Shaping a minibinder against the PNT domain of Elf-5

The target is the PNT domain of the bovine ETS-related transcription factor Elf-5: YPAFEHQTACDSYWTSVHPEYWTKRHVWEWLQFCCDQYKLDANCISFCHFNISGLQLCGMTQEEFMEAAGVCGEYLYFILQSIRSQG

The starting design is a helical minibinder of 94 residues: SKEIRRQIRAVREMIKIADDALNGKLDEKLIRRLMKSQSLSEAIRLGAAANAYAAKKLKNAKKISKKEKRQTKRMLKFLRDKLKEKLEALEAAQ

The site on the target is mostly helical. Its helices present aromatic F33, Y38, Y75 and F78, aliphatic I79, and polar or charged Q37, Q62, E74, Q81, S82, S85 and Q86, while its loops add W14, T15, K39 and L40. All structures and binding effects described here are predicted, and none is measured. Each mutant is made from the best design so far, called the working design, and compared with it. At first this is the starting design, which has no reliable placement on the target.

The mutant L46→I/A49→T/F78→Y, with two substitutions in binder helix 3 and one in helix 4, is predicted to be harmful. The changes reshape a leucine, enlarge an alanine and add a hydroxyl to a ring. Neither design docks convincingly, so contacts cannot explain the difference.

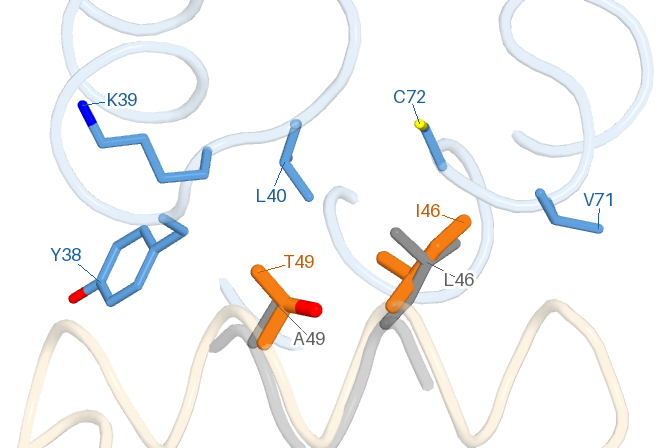
L46→I/A49→T near target Y38, K39 and L40, with the earlier binder overlaid on the mutant's pose, old side chains in gray, new ones in orange and target residues in blue. Throughout, dashed lines are the polar contacts of just the one model drawn; the text goes by what most predictions agree on, which may be fewer bonds.

With K59→A/F78→K, predicted binding is reduced. Binder helix 3 loses a positive charge, and helix 4 gains one in place of a ring. There is again no dependable pose to interpret.

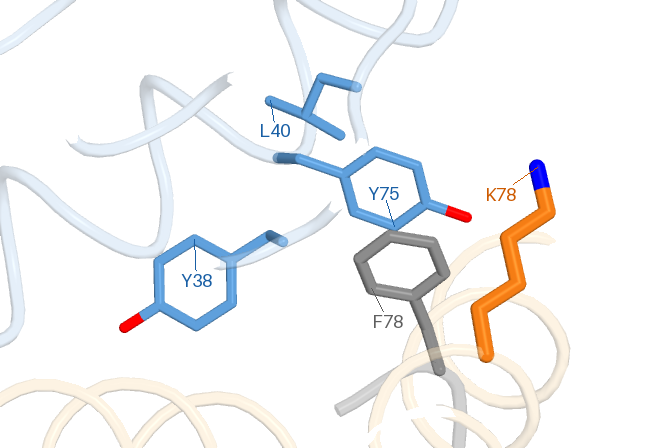
Binder F78→K beside target Y38, L40 and Y75.

F78→I alone is predicted to be harmful. Isoleucine keeps this binder position hydrophobic, which hints that the size or flatness of phenylalanine matters, although the placement remains uncertain. The starting sequence is still the working design.

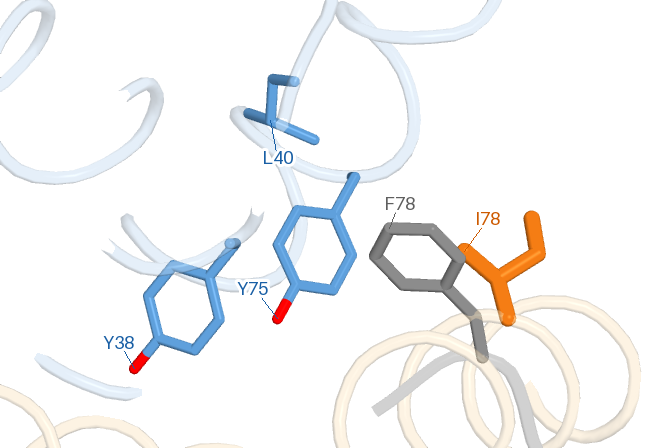
Binder F78→I beside target Y38, L40 and Y75.

With G47→F/Y53→R/M75→F, predicted binding is greatly improved, and the binder takes up a well-defined pose. In helix 3, the new F47 lies against target Q37 and Y38, supplying a ring where glycine had no side chain, and R53 rests on target Q81 and S82. In helix 4, binder F75 meets the hydrophobic cluster of target Y75, F78 and I79. The two rings plausibly anchor their helices by burying nonpolar surface, but this mutant alone cannot divide the credit. All three substitutions enter the working design.

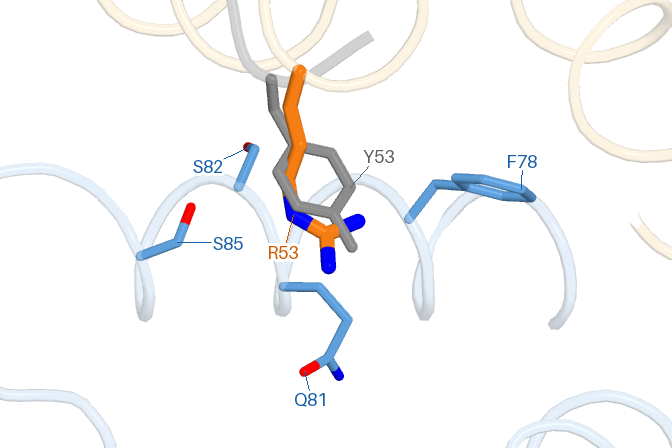
Binder Y53→R with target F78, Q81, S82 and S85.

A50→Y/T72→I is predicted to be very harmful. In the working design, A50 in helix 3 just grazes target Y38 and S82, and T72 in helix 4 leans on target F78. The mutant can no longer be placed reliably. Tyrosine may be too large for the space around the alanine, though the isoleucine could also be responsible.

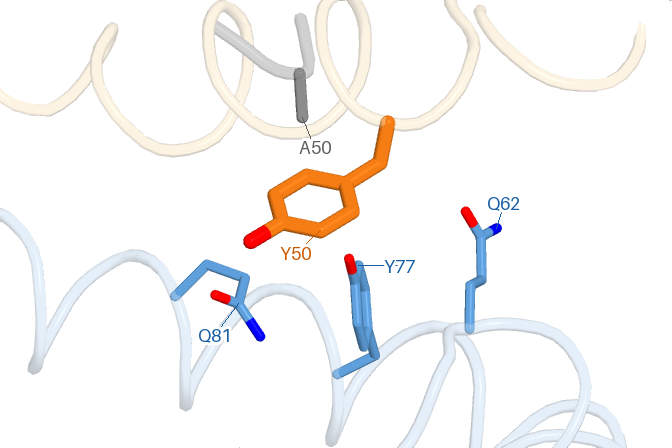
Binder A50→Y near target Q62, Y77 and Q81, with the earlier binder overlaid on the mutant's pose.

For M35→H/T72→I/K86→S, predicted binding is sharply reduced. Before the change, binder M35 in helix 2 brushes target Q86, binder T72 touches target F78, and binder K86 in helix 4 hydrogen-bonds to target Q37. Afterward there is no clear pose. Serine is probably too short to keep that hydrogen bond. T72→I is shared with the previous mutant, which makes it suspect without isolating its effect.

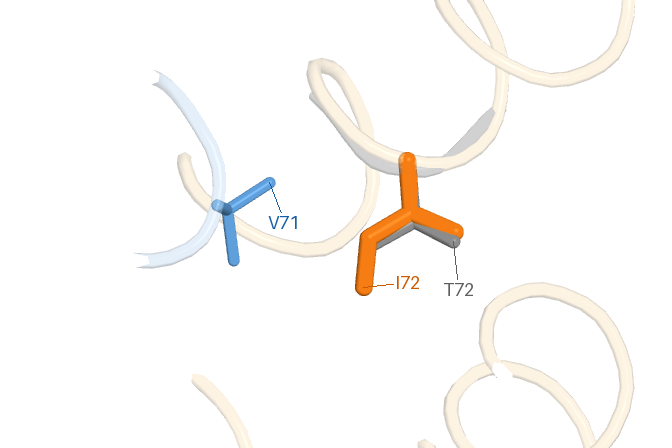
Binder T72→I near target V71, with the earlier binder overlaid on the mutant's pose.

E42→L/F78→K/K82→V is predicted to be strongly harmful, and the docking becomes uncertain. In the working design, E42 in helix 3 contacts target T15. Along helix 4, binder F78 sits among target Y38, L40 and Y75, and binder K82 lies along target Y38 and K39. Putting a charged lysine into the ring's largely nonpolar surroundings is a likely cost, to which the other substitutions may add.

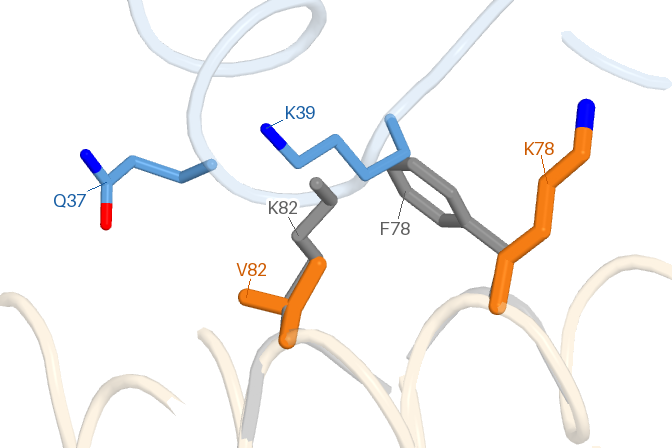
Binder F78→K/K82→V near target Q37 and K39, with the earlier binder overlaid on the mutant's pose.

When F75→M restores the original residue in binder helix 4, predicted binding is greatly reduced. Without the ring against target Y75, F78 and I79, the pose is no longer well defined, even though binder F47 and R53 remain. This reversion isolates binder F75 as an important part of the earlier gain. Methionine is also hydrophobic, so the cluster seems to favor a broad, rigid ring over a flexible chain.

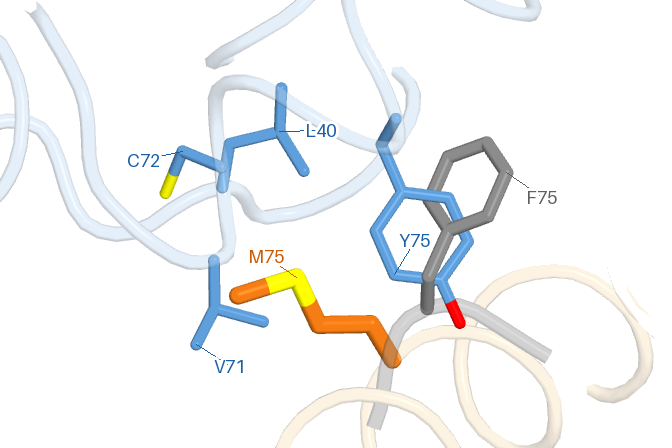
Binder F75→M near target L40, V71, C72 and Y75, with the earlier binder overlaid on the mutant's pose.

With A49→H in binder helix 3, predicted binding is probably reduced. The alanine rests against target Q86, whereas the larger histidine finds no lasting partner. On helix 4, binder Q71 also loses its hydrogen bond to target Q62, and binder T72 loses contact with target F78. The added bulk may shift the way both helices sit, and the substitution is not kept.

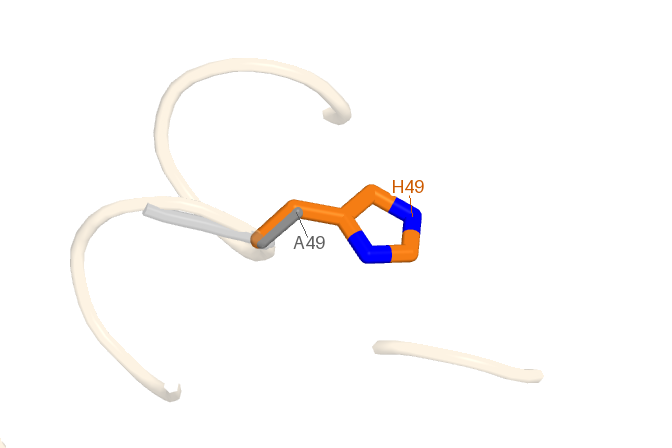
Binder A49→H, with the earlier binder overlaid on the mutant's pose and no target residue near enough to draw.

Q71→M/F75→M/F78→H, all in binder helix 4, is predicted to be very harmful and leaves no trustworthy pose. Binder Q71 had hydrogen-bonded to target Q62 while touching target E74 and F78, and methionine lacks its amide. The two phenylalanines that shared target Y75 give way to a flexible chain and a smaller, polar ring. Since F75→M is very damaging alone, little can be concluded about the other two substitutions.

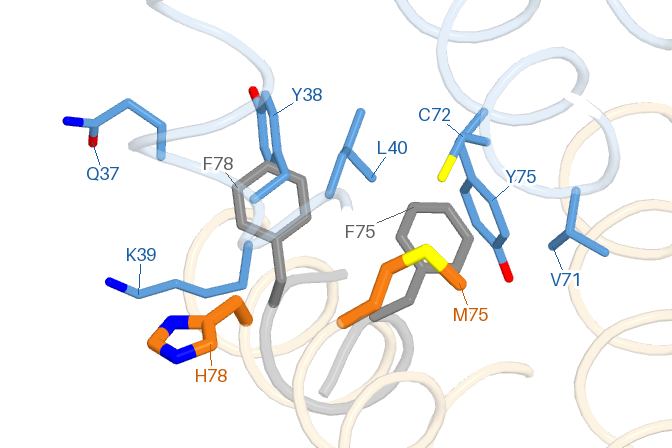
Binder F75→M/F78→H near target Y38, L40 and Y75, with the earlier binder overlaid on the mutant's pose.

For A50→S/Q71→N, predicted binding is reduced. Binder S50 forms a hydrogen bond to target S82, which alanine only grazed. Binder N71 still touches target E74 and F78 but lacks the bond to target Q62, presumably because it is one methylene shorter. Elsewhere, binder L46 trades target W14 for Y38 and I79, binder F47 leaves target Q37, and binder T72 leaves target F78. A new hydrogen bond need not bring a net gain when another is lost and the packing shifts.

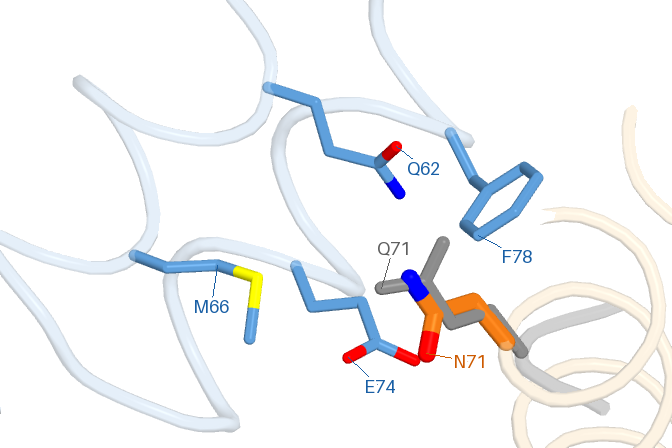
Binder Q71→N with target Q62, M66, E74 and F78.

R53→L/K67→Y is predicted to be severely harmful. Binder R53 had rested on target Q81 and S82, and binder K67 in helix 4 had formed a salt bridge with target E63. The mutant has no settled placement. Tyrosine cannot replace the charge pairing, and leucine may fit poorly against the polar pair, so either change could be at fault.

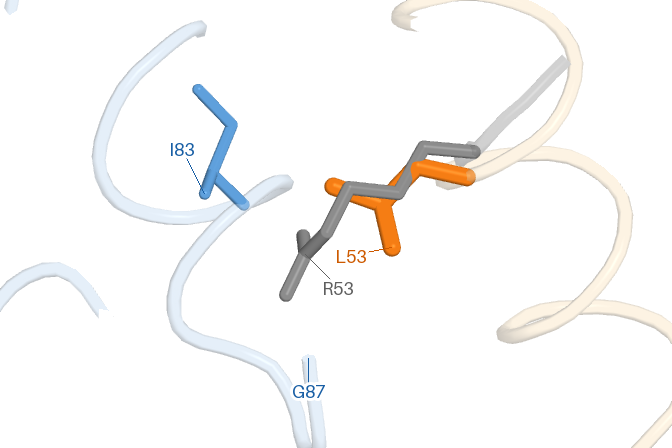
Binder R53→L near target I83 and G87, with the earlier binder overlaid on the mutant's pose.

With L46→Y/Q71→K/K82→E, predicted binding is greatly reduced and the pose becomes unreliable. Binder L46 in helix 3 had nestled against target W14 and F33, where tyrosine may be too bulky. Lysine replaces the amide that bonded to target Q62, and glutamate reverses a charge beside target Y38 and K39. That reversal might seem attractive near a lysine, but any benefit is hidden in the combined result.

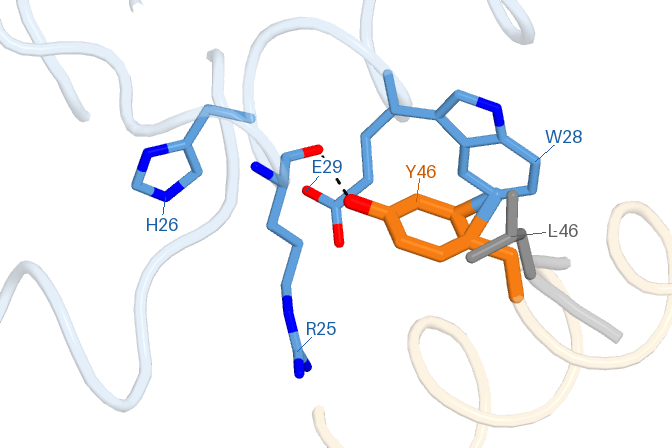
Binder L46→Y near target R25, H26, W28 and E29, with the earlier binder overlaid on the mutant's pose.

R53→Y/L79→I is predicted to be helpful. The restored tyrosine in binder helix 3 keeps arginine's contacts with target Q81 and S82 and also reaches target F78. In helix 4, binder I79 touches target Y38 as leucine did, and binder L46 now meets that residue too. Tyrosine plausibly suits a patch that is part aromatic and part polar, although the two substitutions are not tested separately. Both join the working design, so arginine is evidently not required to hold the pose.

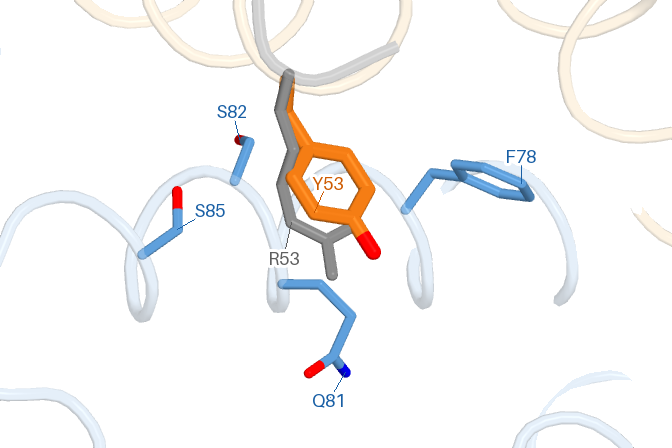
Binder R53→Y with target F78, Q81, S82 and S85.

With A43→I in binder helix 3, predicted binding is slightly improved. Alanine touched target Q37, and isoleucine keeps that contact while extending to target F33. Binder R74 gains a contact with target Y75, but binder L46 loses those with target Y38 and I83. The extra nonpolar packing may be partly offset by these losses. The substitution is carried forward.

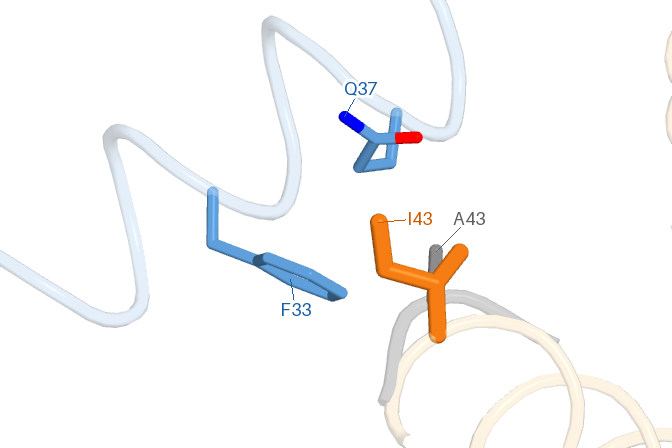
Binder A43→I with target F33 and Q37.

F78→Q in binder helix 4 is predicted to be very harmful. The phenylalanine lay among target Y38, L40 and Y75, and with glutamine the binder has no convincing placement. A flexible, polar side chain probably cannot cover that surface as the ring does. This agrees with the poorer predictions for mutants carrying tyrosine, lysine, isoleucine or histidine here, although of those only isoleucine was tested alone.

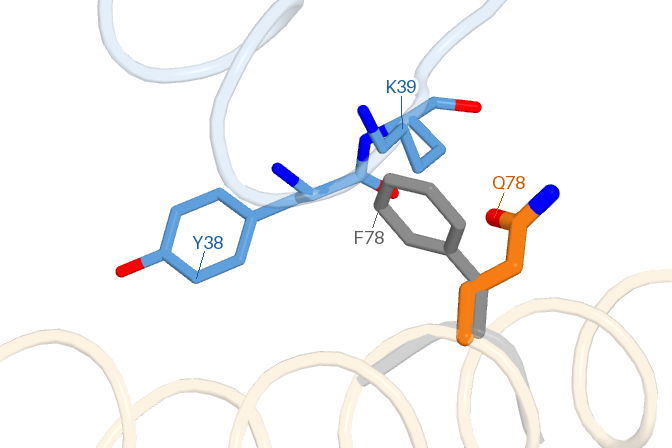
Binder F78→Q near target Y38 and K39, with the earlier binder overlaid on the mutant's pose.

The best design overall carries A43→I/G47→F/M75→F/L79→I, with position 53 back at its original tyrosine. Its predicted binding is greatly improved over the start, and its interface is modelled with confidence.

Its sequence is: SKEIRRQIRAVREMIKIADDALNGKLDEKLIRRLMKSQSLSEIIRLFAAANAYAAKKLKNAKKISKKEKRQTKRFLKFIRDKLKEKLEALEAAQ

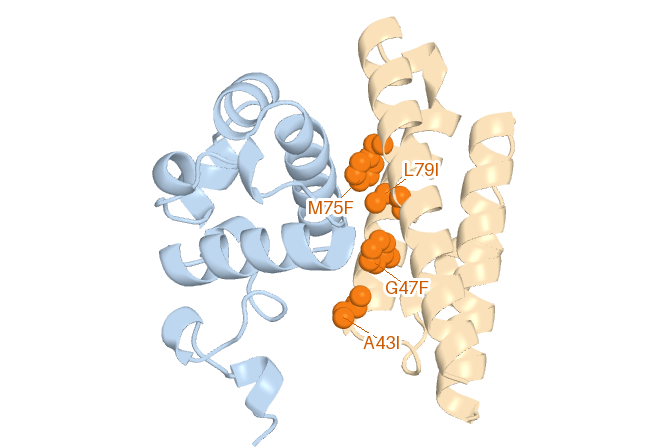
The final complex, with the target in pale blue, the binder in pale orange and side chains that differ from the start as orange spheres.

For this target, the predictions favor a hydrophobic face built from binder helices 3 and 4. The firmest preferences are phenylalanine at binder position 75, against target Y75, F78 and I79, and phenylalanine at binder position 78, against target Y38, L40 and Y75. Isoleucine at binder position 43 adds a little, apparently by reaching target F33. Support is less direct for binder F47 and I79 on target Y38, binder L46 on target W14 and F33, and binder Y53 across target F78, Q81, S82 and S85.

Around this core, the favored design places polar side chains within reach of their partners. Binder E42, Q71 and K86 hydrogen-bond to target T15, Q62 and Q37, respectively, and binder R74 and E85 form salt bridges with target E74 and K39. The predictions argue against replacing either helix 4 phenylalanine, even with the hydrophobic alternatives tried. More tentatively, they favor keeping alanine at binder positions 49 and 50 and threonine at 72, and avoiding shorter side chains at 71 and 86.